Shaping a minibinder against the CSD2 domain of RRP44A

A lone tryptophan, in a loop just beyond a hydrophobic strand, marks the binding site on the CSD2 domain of Arabidopsis thaliana exosome complex exonuclease RRP44 homolog A.

Target sequence: ALFVSKDRRIPKIRINTRQLQNLLDMRIVVAVDSWDRQSRYPSGHYVRPIGKIGDKETETEVVLIEND

Starting minibinder, 87 residues: HNPLVAALRRLLFAVDVNASGVSIVAANPSLRDLRRLRRIVRRDARRFSRNQRDWLRDLLRHFRARTSSPTRRRIAREVIDAIEAVQ

The binder's first and third helices flank this tryptophan, target W35. Its first strand pairs with the target strand around I28 and V30, while its second runs along the target loop at P11. All structures and binding outcomes here are computer predictions, not measurements.

Each round makes one or more swaps in the template, the best binder so far. Swapped positions always belong to the binder.

Round 1. A14→L and V17→L in the first strand, with W55→D in the third helix, make predicted binding far weaker. In the template, V17 rests on target L23 and I28, and W55 lies against target P11, W35 and P42. The variant cannot be placed reliably, so its contacts are unknown. A charge in that nonpolar patch is a plausible cause, but no swap is isolated.

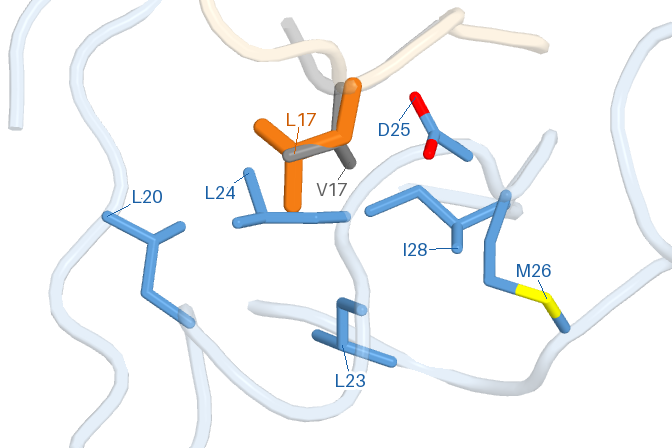
V17→L, with the old side chain in gray, the new one in orange, and target residues including L23, M26 and I28 in blue. In every panel, a dashed line is a polar contact in that particular model; the text counts only contacts that most of the models share.

Round 2. D33→E, in the second helix, leaves predicted affinity about the same. The aspartate only grazes target N67, and the longer glutamate finds no lasting partner, suggesting a peripheral position. The template stays.

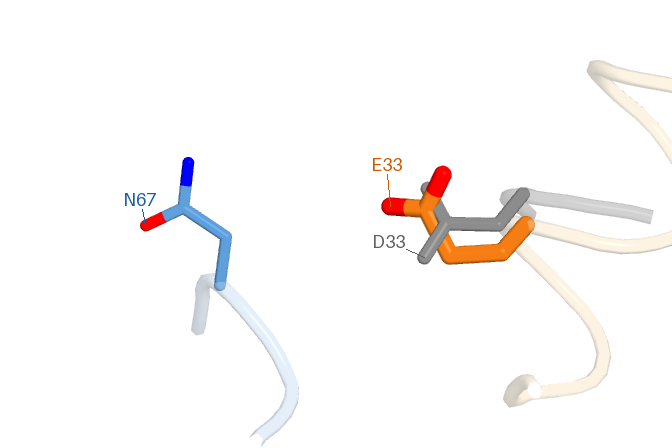
D33→E beside target N67.

Round 3. With A14→Y, D16→F and V25→H across the two strands, predicted binding is essentially unchanged. Y14 reaches target V29, I50 and I65, and H25 hydrogen-bonds to target R27 and E66. However, F16 gives up the aspartate's salt bridge to target R27. Gains and losses may cancel, and none of the swaps is kept.

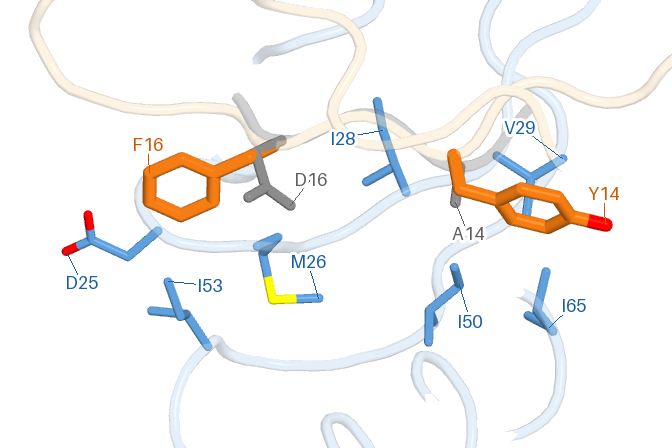
A14→Y and D16→F with target D25, V29, I50, I53 and I65.

Round 4. V5→A in the first helix has little effect on predicted affinity and is not adopted. Valine touches target S34 and W35, whereas alanine reaches only the serine. Binder L4 now meets the tryptophan, which may compensate.

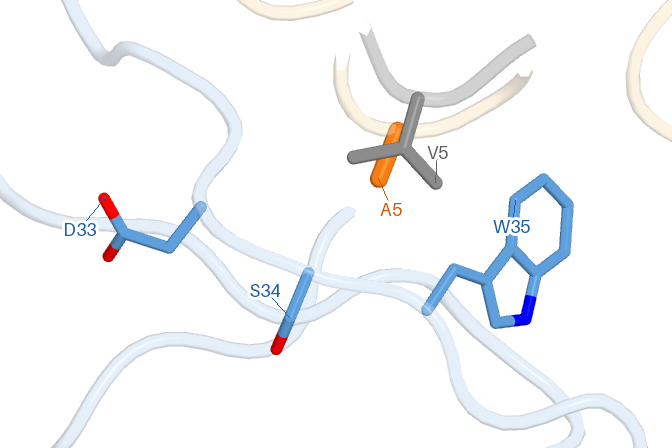
V5→A near target D33, S34 and W35.

Round 5. V25→T in the second strand, S30→Y in a loop and W55→M together decrease predicted affinity. T25 largely withdraws from target R27, while Y30 gains target L64, I65 and E66. M55 still fits against target P11, W35 and P42 but loses the hydrogen bond to the backbone of target K12. Either loss could outweigh the new packing, and the template stands.

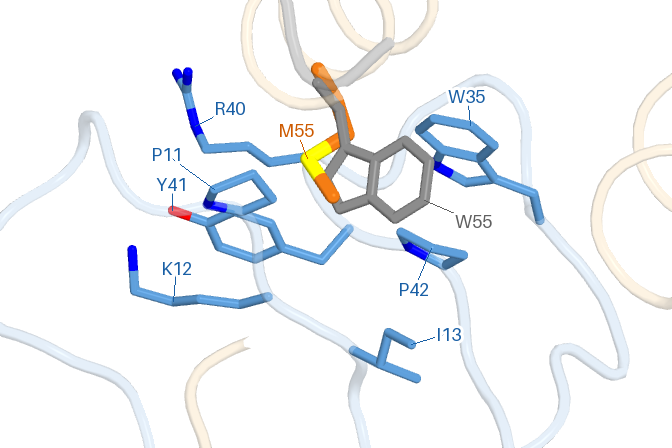
W55→M among target P11, K12, W35, Y41 and P42.

Round 6. N2→I near the amino terminus, L12→Q in the first strand and W55→V give weaker predicted binding and are dropped. Position 2 stays off the interface, and Q12 keeps target V29 but not I65. Of the tryptophan's partners, V55 retains only target W35, so a poorly filled patch may contribute.

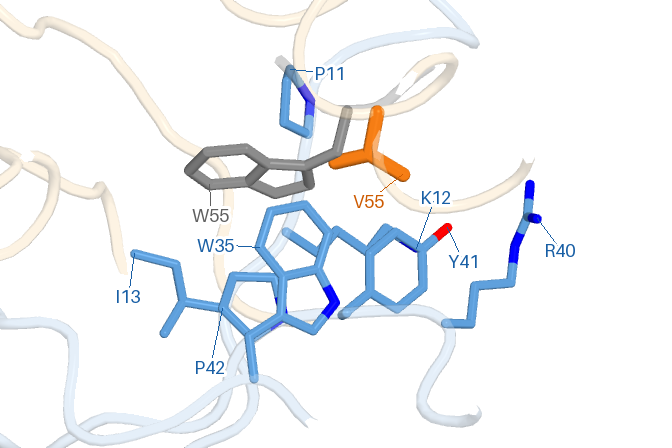
W55→V with target P11, W35 and P42.

Round 7. The strand swaps V15→A, S23→N and I24→V make predicted binding stronger. A15 sheds its packing against target I28 and V30 but keeps its backbone pairing, and V24 preserves the contacts with target P11 and I13. Where serine hardly engaged, N23 lies against target I10 and hydrogen-bonds to target K12. Binder S20 and V22 also gain hydrogen bonds to that loop. Closer pairing there may explain the gain, and all three swaps enter the template.

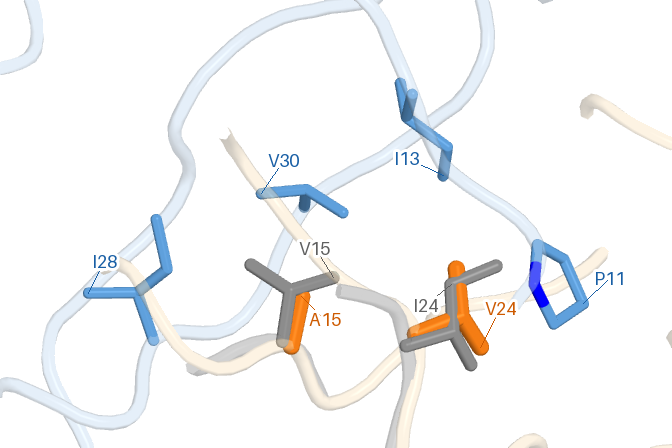
V15→A and I24→V with target P11, I13, I28 and V30.

Round 8. After A15→L, the loop swap S49→D and R66→H in the third helix, predicted affinity decreases. L15 adds packing against target I13 and V30, and D49 trades a hydrogen bond to the backbone of target R37 for a salt bridge. But H66 loses the salt bridge to target E66, and binder S20 releases target K12. These polar losses may dominate, and the template is retained.

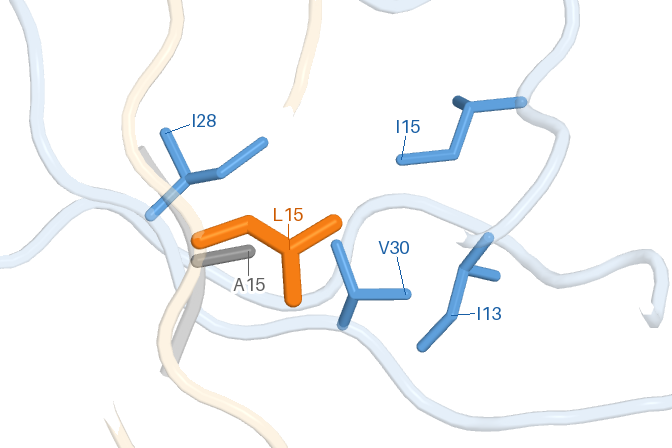
A15→L facing target I13, I15, I28 and V30.

Round 9. R47→L in the second helix leaves predicted binding level and is set aside. This position hydrogen-bonds to target R37 through its own backbone, which leucine does just as arginine did.

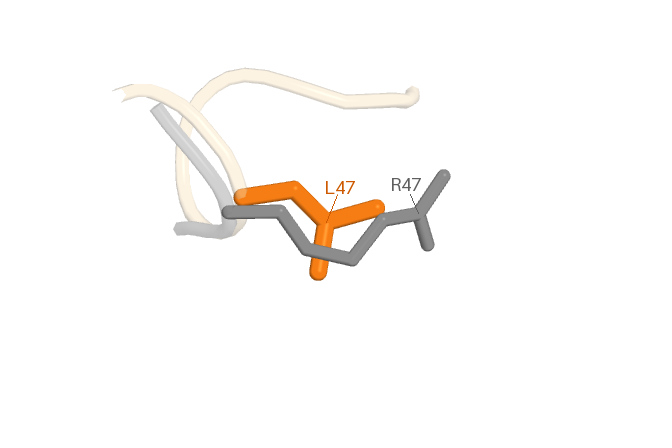
R47→L, with no target residue near enough to be drawn.

Round 10. L12→R, with the reversals A15→V and V24→I, makes no appreciable difference to predicted affinity. R12 keeps target V29 and adds A31, V15 regains its old packing, and binder S20 loses its bonds to target K12. The result hints that N23 mattered in round 7, although R12 clouds the comparison. Nothing carries forward.

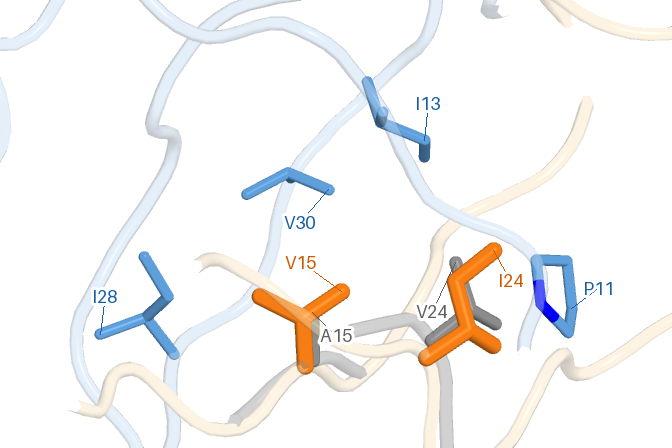
A15→V and V24→I beside target P11, I13, I28 and V30.

Round 11. W55→V, now alone, weakens predicted binding. Valine touches target P11, W35 and Y41, but misses target P42 and cannot donate a side-chain hydrogen bond to the backbone of target K12. This isolates the value of tryptophan, probably its broad ring combined with a donor NH, a pairing that aspartate and methionine also lack. W55 stays.

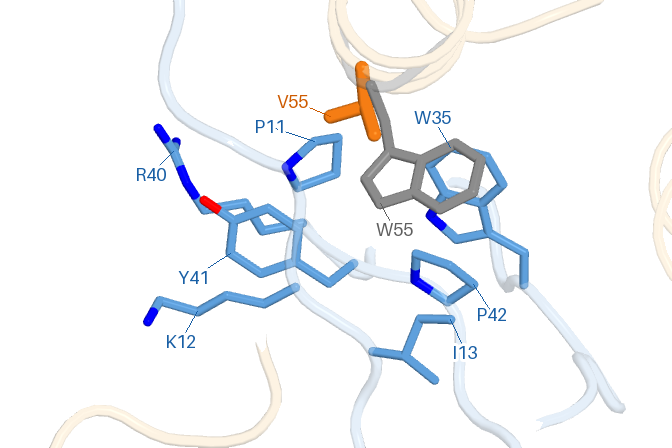
W55→V amid target P11, K12, W35, Y41 and P42.

Round 12. S20→D in the loop between the strands, N23→W and V24→L leave predicted affinity much as it was. D20 and W23 give up side-chain hydrogen bonds to target K12, but W23 lies against that lysine and target I10, while L24 behaves like valine. Packing may substitute for polar contacts here. The template is unchanged.

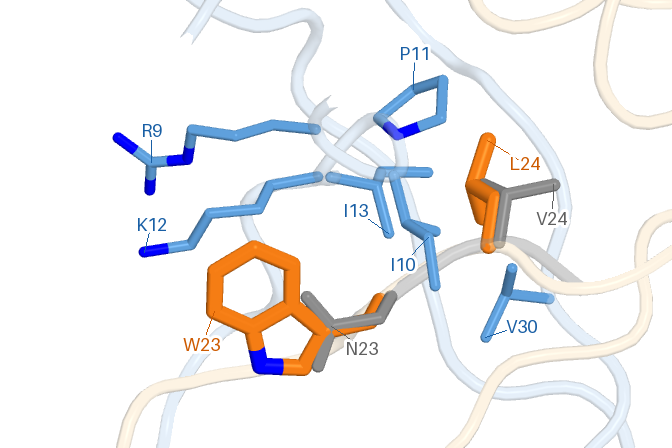
V24→L and N23→W along target I10, P11, K12 and I13.

Round 13. With L8→I in the first helix, V24→M and S49→Y, predicted binding holds steady, as does the template. I8 still covers target V32 and W35, and Y49 keeps packing against target R37 without the hydrogen bond. M24 leaves target P11 and I13 for target L2, F3 and I10, perhaps an even exchange.

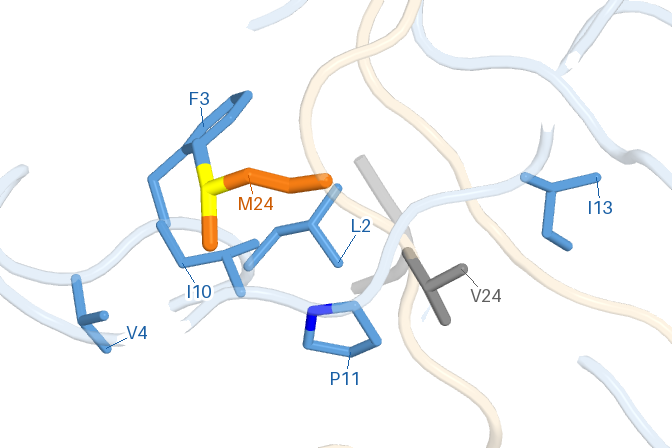
V24→M with target L2, F3, I10, P11 and I13.

Round 14. L11→I and L12→R in the first strand, plus H62→L in the third helix, increase predicted affinity. Leucine at 12 touched only target V29, whereas arginine also spans target A31 and I65, presumably using its long aliphatic stem. I11 merely brushes target N67, as L62 does target P11. Since R12 also appeared in the neutral round 10, the contacts do not settle which swap helps. All three join the template.

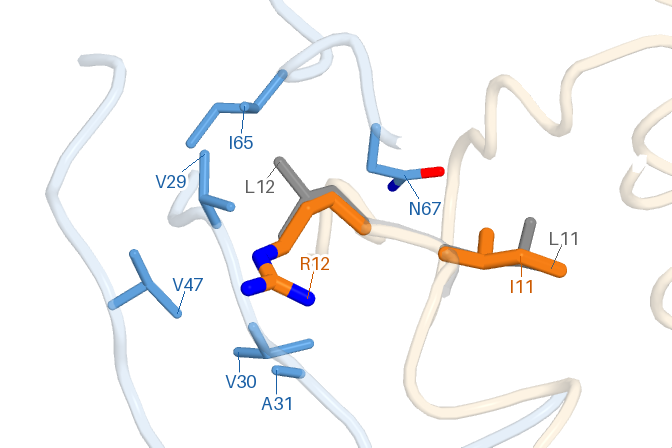
L12→R and L11→I near target V29, A31, I65 and N67.

Round 15. A14→I makes predicted binding slightly stronger and is kept. Alanine scarcely reached target I28 and I50, while isoleucine settles against target R27, I50, V62 and I65. A branched nonpolar side chain seems to suit this largely hydrophobic space between the target's strands and helix. Binder N28 and R66 also gain contacts with target E66.

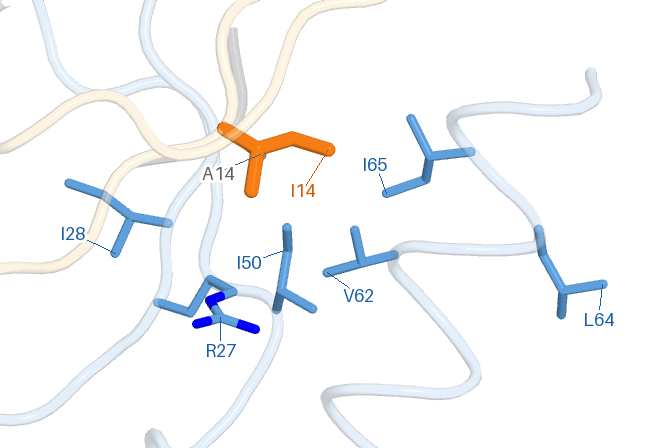
A14→I among target R27, I50, V62 and I65.

Round 16. I14→A, A15→V and V17→T lower predicted affinity, so the template stays. A14 keeps only target I65, undoing the previous round's packing, although V15 again meets target I28 and V30. T17 adds hydrogen bonds to the target backbone but brings a hydroxyl into nonpolar surroundings near target L20 and I28. Binder S20 also lets go of target K12, leaving several possible causes.

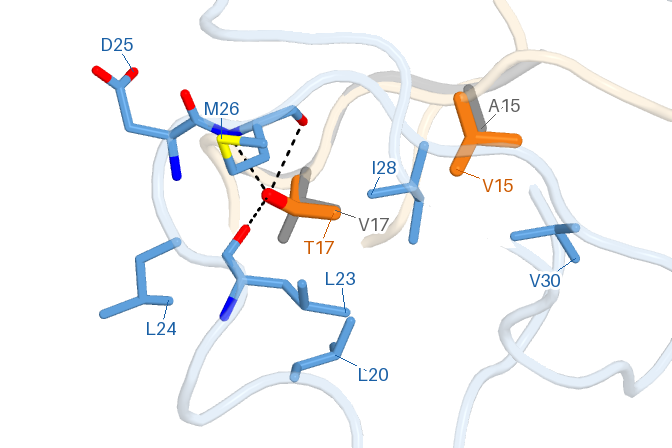
V17→T and A15→V with target L20, L23, M26, I28 and V30.

Round 17. L31→V in the second helix yields similar predicted binding and is not retained. Neither side chain makes a persistent contact with the target, which probably explains the indifference.

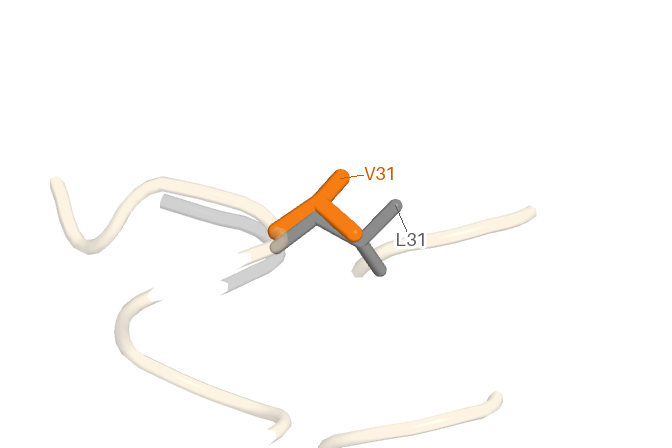
L31→V, with no target residue within drawing range.

Round 18. V22→W in the second strand decreases predicted affinity and is discarded. Like valine, tryptophan pairs with the backbone of target I13 and touches target I15 and L20, and it adds target R14 and T17. Elsewhere, binder R12 loses target V29 and A31, and binder V5 loses target W35. The bulky ring may gain local contacts by shifting the rest of the binder.

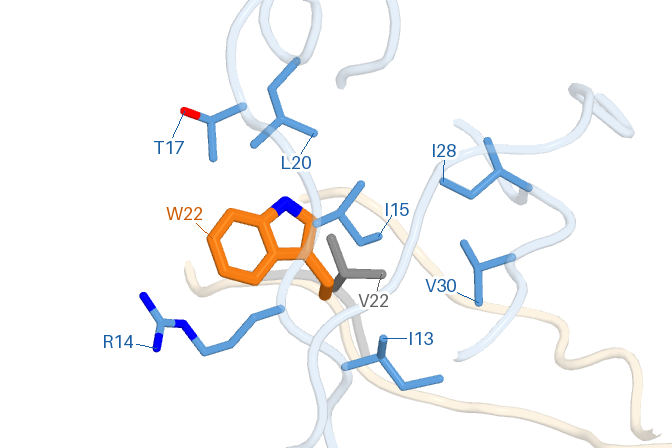
V22→W beside target I13, R14, I15, T17 and L20.

Round 19. V22→L, the loop swap N28→L and R61→V in the third helix leave predicted affinity about equal. L22 trades target L20 for packing against target I13, I28 and V30. L28 forfeits hydrogen bonds to the backbone of target I65 and E66, and position 61 remains out of contact. The effects may offset each other, and the template stays.

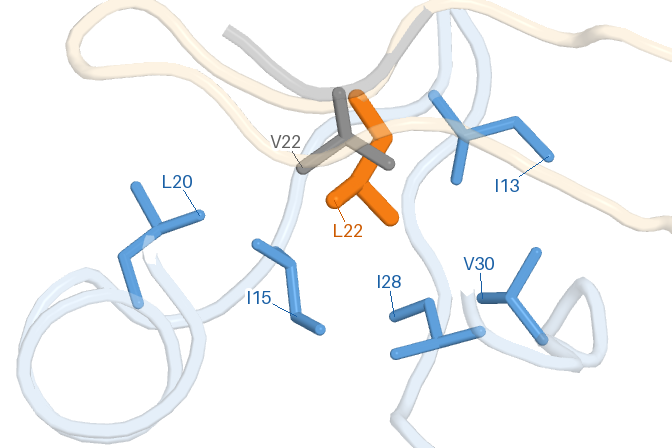
V22→L with target I13, I15, L20, I28 and V30.

The best design is the template from round 15, carrying L11→I, L12→R, A14→I, V15→A, S23→N, I24→V and H62→L. Its predicted binding is far stronger than that of the starting design, and its interface is modelled with confidence.

Final sequence: HNPLVAALRRIRFIADVNASGVNVVAANPSLRDLRRLRRIVRRDARRFSRNQRDWLRDLLRLFRARTSSPTRRRIAREVIDAIEAVQ

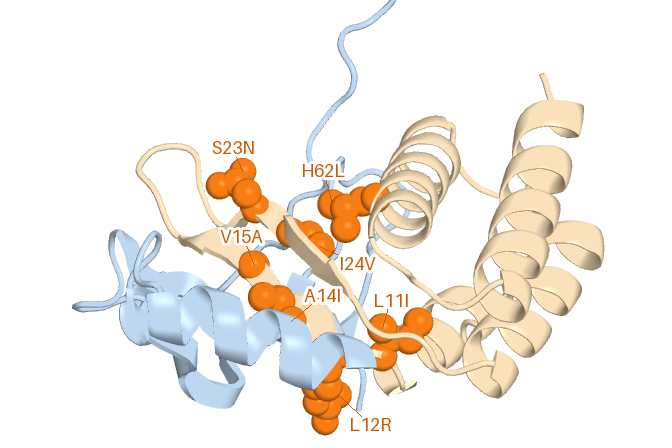
The final complex, with the target in pale blue, the binder in pale orange and side chains that differ from the start as orange spheres.

Against this target, the predictions favor two strands held by backbone hydrogen bonds. Binder F13, A15 and V17 pair with the target stretch from D25 to V30, while binder V22 and V24 pair with target I13 and P11. Beside them, tryptophan is preferred at binder position 55, where it covers target P11, W35 and P42 and bonds to the backbone of target K12. Every variant that replaces it has weaker predicted binding.

The predictions also modestly favor isoleucine over alanine at binder position 14, facing target I50, V62 and I65. The best design keeps medium aliphatic side chains at 8, 17, 22 and 24, and polar partners for the target's charges: D16 for target R27, S20 and N23 for target K12, and R66 for target E66. Binder R12, A15 and N23 have support only as parts of combined swaps. The changes to avoid are a smaller residue at 55 and a ring as bulky as tryptophan at 22, while the swaps tried at 5, 31, 33 and 47 offer no predicted benefit.